The target is a phage protein: MGIGTDEWVEILTLDQLRYARDQMDKKIKTAEAQPKRCVWRVCRGGLAEENYREEDFEKAAEHLVRIFKEHFIEEAKAFVDHHYGTLRFEREIPHISVELATQFEYDNEWFPAET

The starting antibody Fv, numbered sequentially along each chain: VH: EVKLHQSGAELVNPGASVKISCKAPGYKNVSYYLEWVKQRPGHGLEWIGEIVTGNGNTNYNEKFKDKATFTADTSSNTAYMQLSSLTSDDSAVYYCAKTPFHYWGQGTTVTVSS VL: DIELTQSPSSMYASLGERVTITCKASQDIGKSLNWFQQKPGKSPKTLIYHADSLDDGVPSRFSGSGSGQDYSLIISSLEFEDMGIYYCLQKYKRPFTFGGGTKLELK

Folding the sequences together gives this model.
């Protein structure tokens, strides 16, 4: 009978489980203490169109203005043409949202180098 | 600055199909409008249609609804346009553009042989 | 479909000259009009969006104006690098449509 990843937890002693939990708790506390940076997300229609670095808020703002100038009129007219679309229109209003990330997450998850 | 990279030139037989790719630089969890445009010498520019890459929603120009099919692969941040039942009228340069028409690909030349 | 009529279809101009290219829409398009420049063998480059907003990295000698059905692209002082074909595009209503283009050549 083979041992998979999930089976390792099932065969650990109570002391081994406590040690693993304590090690995971330490790592989580260290990660939570690290400084975090903002990711500005330019969103439209419930989806992020672009992610911007903390220092690039002005680019995010310009992007949002471009969306309003180029797409908002069409979305507003679709709302007027379809009375039932009020809730969808509100959800689809372009906006900037924020995510917090460690420097590691910035470099490896949010803004990775091209592969 | 975002740069779009399109697949290379295609030489294809009449009646065949071709699939053109358009790749944007990798960004985590992004979705945008990707536009497809056809340019023939002496015929200017024609909008083929668009895809929202994150959810796959499409809008086709009626002229091209039976010619073009759009797909997208969010894991590779790559959009695709397949052109079917090719004729000489389909010989053109095809462009992709993002956000909307602010960033253009370099173009993909499709030549349908006679 | 919304038609865009560009004028002139081609023109010659001298360095330093003020150049005006027009785009007339078949209906009111609410300033949802972009201008593009295309040089031989190159992809289009966005110049103006929303009738009068200058795109990033575009020289300030380019400007746009207009509303309703009548739009203009203006080059305040023509430079050698401005040679090429200029297109307008409406994004008011699908299908999006382009003007026929204006070829700008050095005199």

All structures and effects described here come from computational prediction, not measurement.

## Variant 1

Once VH serine 31 to alanine, tyrosine 32 to lysine and tyrosine 103 to glutamate are made, the binder is predicted to grip more loosely than the starting design. Ser31 originally rests against target Leu47, and Tyr32 against target Glu49, while Tyr103 only grazes target Arg66. The variant has no reliable pose, so lost packing is only a possible cause.

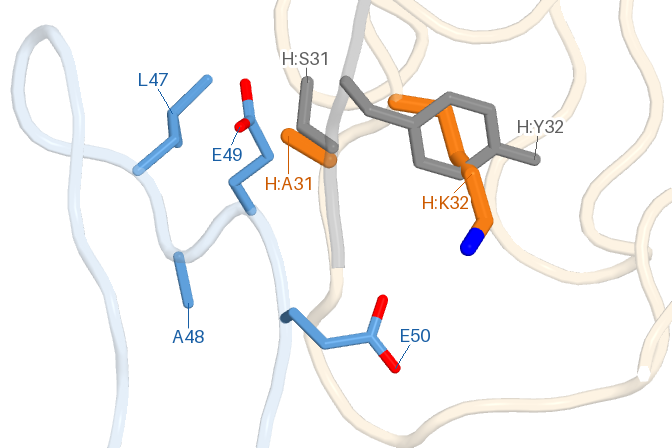
VH serine 31 to alanine and tyrosine 32 to lysine near target Leu47 and Glu49, with old side chains gray, new ones orange and target residues blue. The close-ups each come from a single predicted structure, whose polar contacts are dashed; the text goes by what most predictions agree on, which may be fewer bonds.

## Variant 2

For the variant with VH lysine 28 to leucine and serine 31 to isoleucine, we'd expect weaker binding than the starting design's. Lys28 forms a salt bridge with target Glu109 and lies against target Trp110. Leucine cannot supply that charge, which may matter, though the new contacts are uncertain.

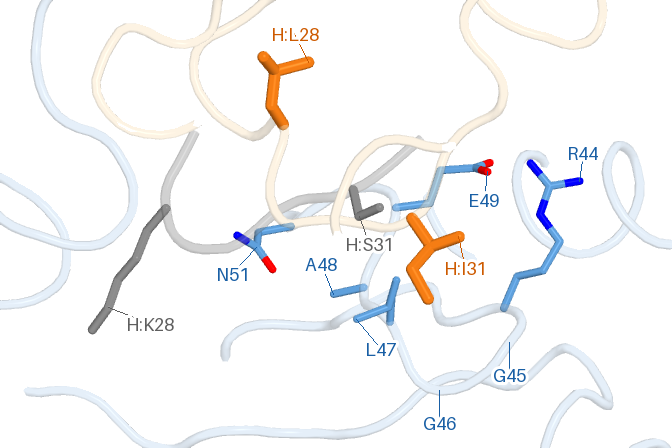
VH lysine 28 to leucine and serine 31 to isoleucine, overlaid on the earlier pose near target Leu47 and Asn51.

## Variant 3

Introducing VH tyrosine 33 to isoleucine, VH proline 100 to asparagine and VL aspartate 55 to tyrosine lowers predicted affinity. The original residues meet target Arg44, Glu70 and Arg66, respectively. No dependable pose emerges, but removing Asp55's salt bridge or Tyr33's ring could be costly.

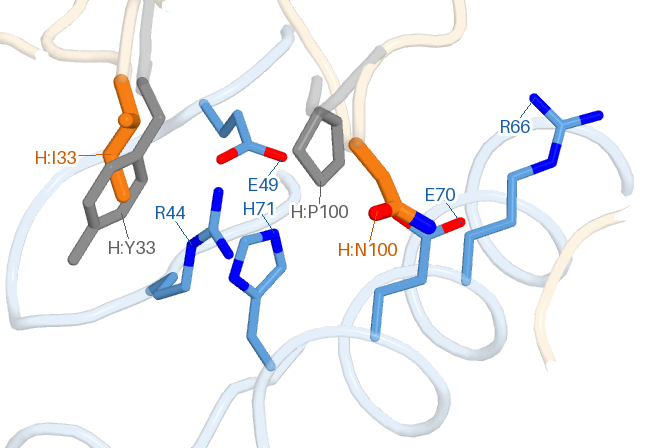
VH tyrosine 33 to isoleucine and proline 100 to asparagine, overlaid on the earlier pose near target Arg44 and Glu70.

## Variant 4

Modelled binding under VH threonine 99 to arginine, VL histidine 50 to phenylalanine and VL serine 53 to tyrosine is impaired. His50 and Ser53 both hydrogen-bond to target Lys69, whereas Thr99 hardly reaches the target. The new arrangement is unresolved, but disrupting those bonds is a plausible cause.

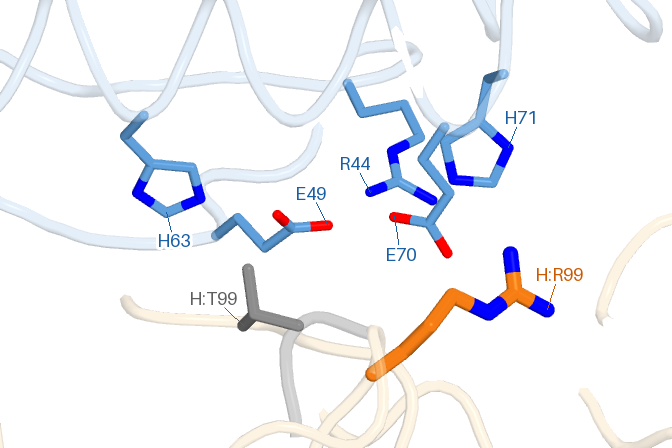
VH threonine 99 to arginine near target Glu49 and His63.

## Variant 5

With VH tyrosine 27 to threonine, VH lysine 28 to glycine and VL aspartate 55 to threonine, the binder is expected to hold less tightly than the starting design. These remove a ring resting on target Glu50 and the charges paired with target Glu109 and Arg66. Without a trustworthy pose, any of these losses could be responsible.

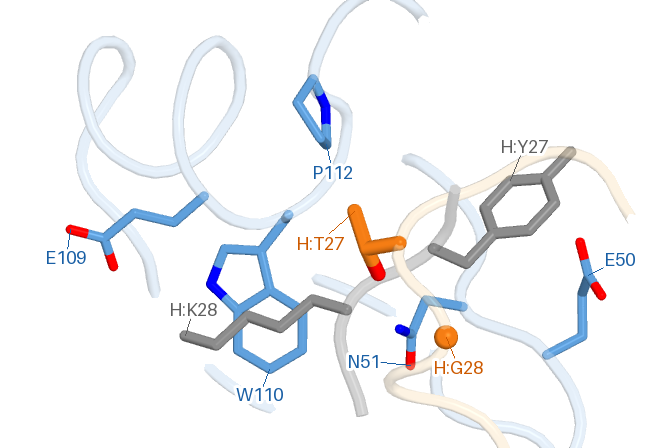
VH tyrosine 27 to threonine and lysine 28 to glycine, overlaid on the earlier pose near target Glu50 and Glu109.

## Variant 6

For VH lysine 28 to phenylalanine and asparagine 55 to leucine, we'd expect weaker binding. Asn55 originally touches target Leu47, and neither replacement can be placed reliably. Leucine, glycine and phenylalanine all forfeit Lys28's salt bridge, suggesting that the charge matters, although none is tested alone.

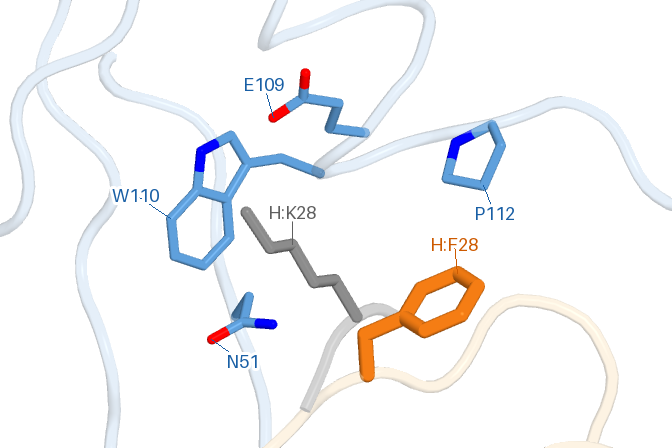
VH lysine 28 to phenylalanine, overlaid on the earlier pose near target Glu109 and Trp110.

## Variant 7

Introducing VL histidine 50 to aspartate and lysine 91 to asparagine reduces computed affinity. His50 hydrogen-bonds to the backbone of target Lys69, and Lys91 pairs with target Glu70. The variant's geometry is uncertain, but a more negative VL surface probably suits that glutamate poorly.

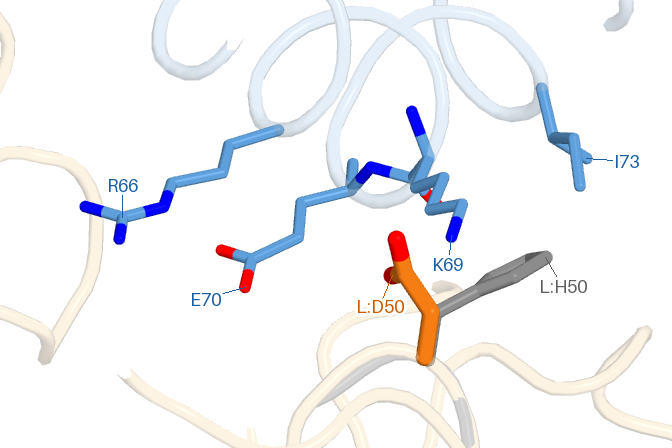
VL histidine 50 to aspartate, overlaid on the earlier pose near target Lys69 and Glu70.

## Variant 8

Binding under VH threonine 99 to glutamine and VL serine 53 to aspartate is predicted to suffer, leaving the starting design as the best design so far. Aspartate could in principle turn Ser53's hydrogen bond with target Lys69 into a salt bridge. No reliable pose is available, and the contacts do not explain the decline.

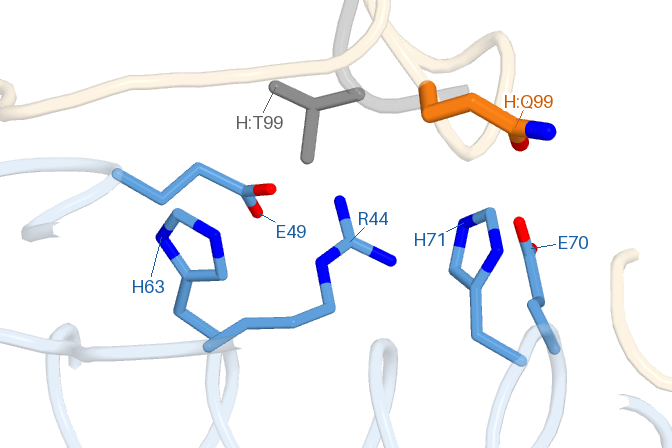
VH threonine 99 to glutamine, overlaid on the earlier pose near target Glu49 and His63.

## Variant 9

Once VH glycine 26 to threonine, tyrosine 27 to arginine and proline 100 to tyrosine are made, the binder is predicted to grip far more tightly, and all three are carried forward. Pro100 contacts only target Glu70. The larger Tyr100 lies against target Glu49, Arg66, Ile67, Glu70 and His71, and hydrogen-bonds to Arg44 and Glu49.

Arg27 keeps its predecessor's contact with target Glu50, adding a salt bridge there and packing against target Phe111. Thr26 retains the backbone hydrogen bond to target Glu114, adds another bond to it and touches target Pro112. Elsewhere, VH Lys23 pairs with target Glu114 and VH His102 bonds to target Arg66. Fuller packing and better charge matching probably both contribute.

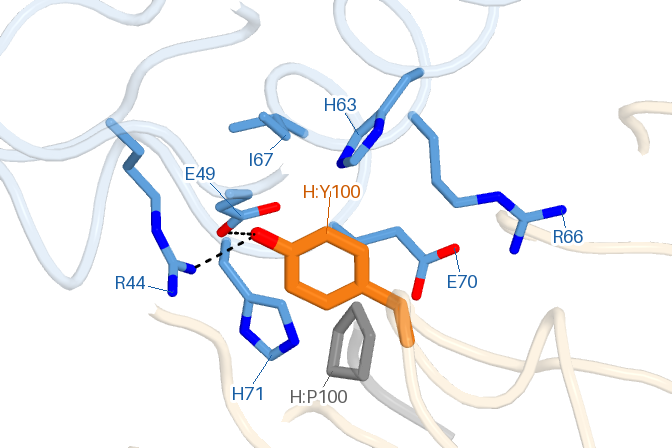
VH proline 100 to tyrosine among target Arg44, Glu49, Arg66, Ile67, Glu70 and His71.

## Variant 10

For VH serine 31 to valine, VH tyrosine 100 to phenylalanine and VL tyrosine 49 to arginine, we'd expect far weaker binding than that of the best design so far. Phenylalanine lacks Tyr100's hydrogen-bonding hydroxyl, and arginine puts positive charge where Tyr49 lies against target Arg66 and Lys69. Valine might also crowd Ser31's close backbone pairing with target Ala48. These remain inferences, since the pose is unresolved.

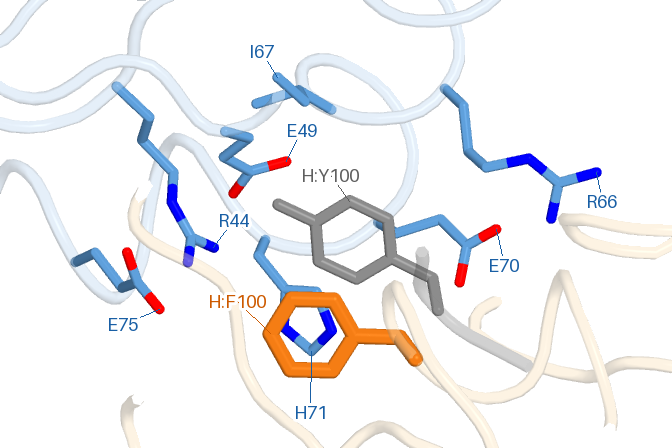
VH tyrosine 100 to phenylalanine, overlaid on the earlier pose near target Arg44 and Glu49.

## Variant 11

Introducing VH asparagine 29 to aspartate and VL phenylalanine 96 to tryptophan raises predicted affinity, and both are kept. Asp29 preserves the backbone hydrogen bond to target Arg41, whose charge may favor an acidic neighbor. Neither residue at VL 96 contacts the target consistently. However, VH Tyr33 now meets target His71 and VL Asn34 hydrogen-bonds to target Glu70, so the benefit could be indirect.

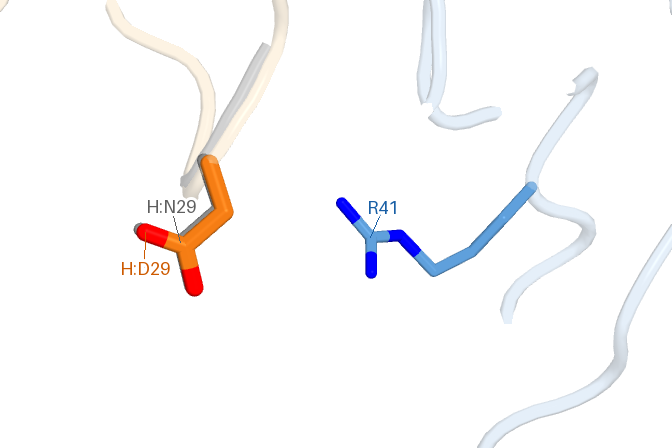
VH asparagine 29 to aspartate beside target Arg41.

## Variant 12

Computed binding under VH tyrosine 100 to aspartate and VL tyrosine 49 to aspartate is severely impaired. Both rings lie along the target helix carrying Arg66 and Glu70, whereas the short aspartates merely brush Arg66. Other contacts also disappear, including VH Lys28's salt bridge. Lost packing and added negative charge near target glutamates probably loosen the wider interface.

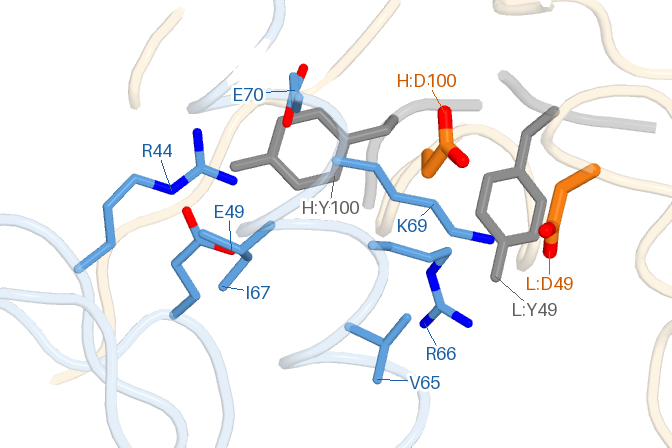
VH tyrosine 100 to aspartate and VL tyrosine 49 to aspartate near target Glu49, Arg66 and Glu70.

## Variant 13

After VH threonine 26 to glycine and arginine 27 to tyrosine, the binder is expected to grip more loosely than the best design so far. Restoring these starting residues removes position 26's hydrogen bonds to target Glu114 and the salt bridges made by VH Arg27 and Lys23. Tyr27 still touches target Phe111. The reversal indicates that Thr26 and Arg27 help as a pair even with VH Tyr100 present.

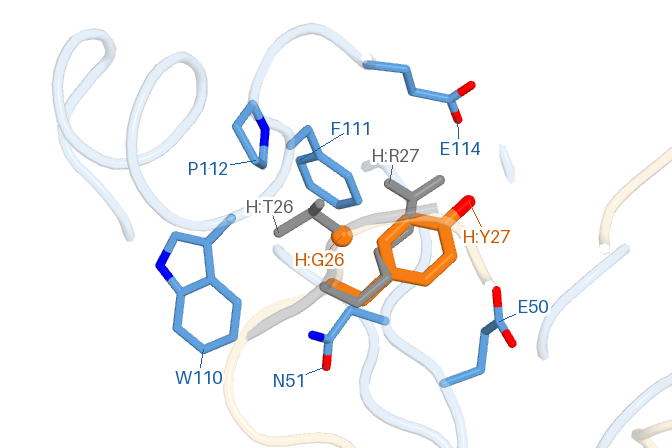
VH threonine 26 to glycine and arginine 27 to tyrosine near target Glu50, Phe111 and Glu114.

## Variant 14

For VH valine 52 to isoleucine, VH threonine 99 to histidine and VL lysine 93 to arginine, we'd expect stronger binding, and this becomes the best design so far. His99 keeps threonine's contact with target His63, while adding packing against target Glu49 and a hydrogen bond to Glu50. VH Arg27 loses its packing on that glutamate but keeps the salt bridge. VH 52 still only grazes target Arg44 and VL 93 makes no lasting contact, so His99 is the likeliest contributor, though it is not isolated.

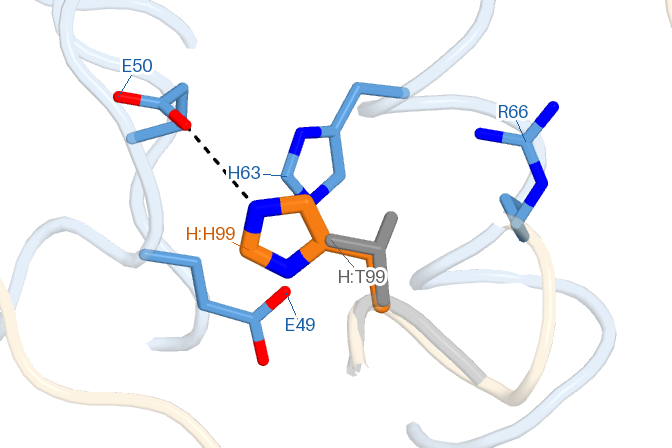
VH threonine 99 to histidine near target Glu49, Glu50 and His63.

## Variant 15

Introducing VH histidine 99 to lysine and histidine 102 to glutamine lowers modelled affinity. Lys99 touches target His63 but loses histidine's contacts with target Glu49 and Glu50, suggesting that shape matters more than positive charge here. Gln102 stays against target Arg66 and adds a hydrogen bond. Elsewhere, VH Lys23's salt bridge and VH Tyr32's packing are lost.

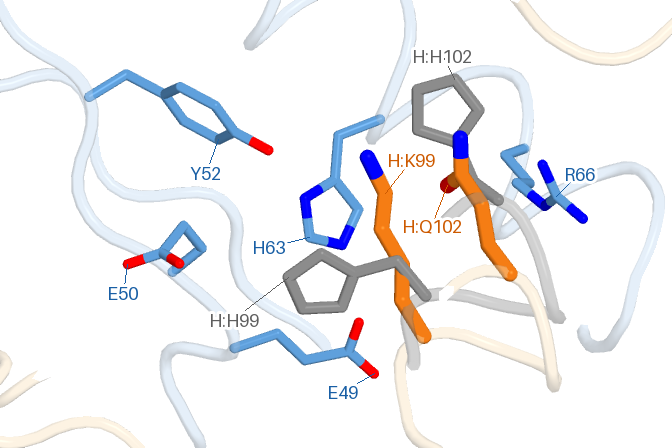
VH histidine 99 to lysine and histidine 102 to glutamine near target Glu50, His63 and Arg66.

## Variant 16

Predicted binding under VH threonine 26 to aspartate and serine 31 to tyrosine is greatly impaired. Thr26 sits beside target Glu114, which could repel aspartate. Ser31 makes backbone hydrogen bonds with target Arg44 and Ala48, a close approach that a bulky ring may obstruct. No dependable pose confirms either explanation.

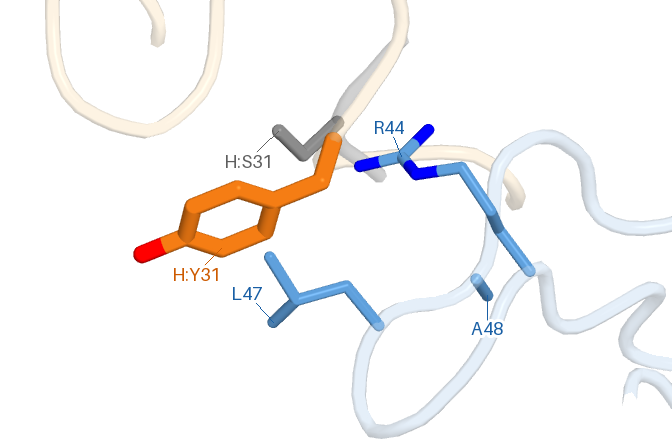
VH serine 31 to tyrosine, overlaid on the earlier pose near target Arg44, Leu47 and Ala48.

## What the predictions favor

The best design overall is variant 14, which includes the substitutions from variants 9 and 11 and is predicted to bind far more strongly than the start: VH: EVKLHQSGAELVNPGASVKISCKAPTRKDVSYYLEWVKQRPGHGLEWIGEIITGNGNTNYNEKFKDKATFTADTSSNTAYMQLSSLTSDDSAVYYCAKHYFHYWGQGTTVTVSS VL: DIELTQSPSSMYASLGERVTITCKASQDIGKSLNWFQQKPGKSPKTLIYHADSLDDGVPSRFSGSGSGQDYSLIISSLEFEDMGIYYCLQKYRRPWTFGGGTKLELK

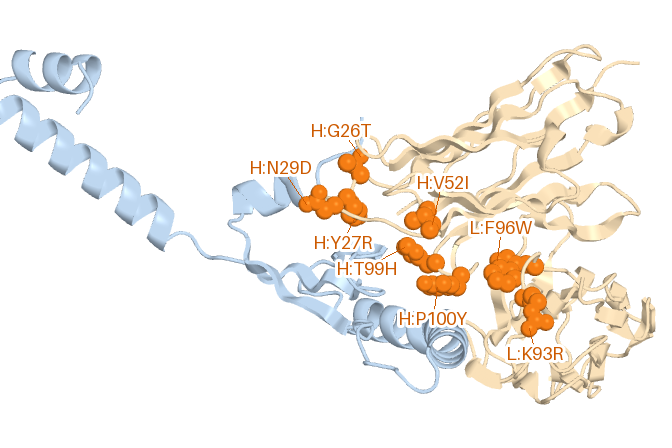
The final complex, with the target pale blue, the binder pale orange and side chains that differ from the start as orange spheres.

The predictions favor tyrosines at VH 100 and VL 49 against the target helix carrying Arg66 and Glu70, with histidine at VH 99 reaching target Glu49 and Glu50. Polar partners surround this core: VL Asp55 for target Arg66, VL His50 and Ser53 for target Lys69, and VL Asn34 for target Glu70.

In the first VH loop, they favor Thr26 beside target Glu114, and positive Arg27 and Lys28 facing target Glu50 and Glu109. A small serine at VH 31 appears to suit the close backbone pairing.

They disfavor acidic replacements for the two tyrosines, uncharged residues at VH 28, bulk at VH 31 and removal of the polar VL contacts. Every variant combines substitutions, so these single-position preferences remain inferences.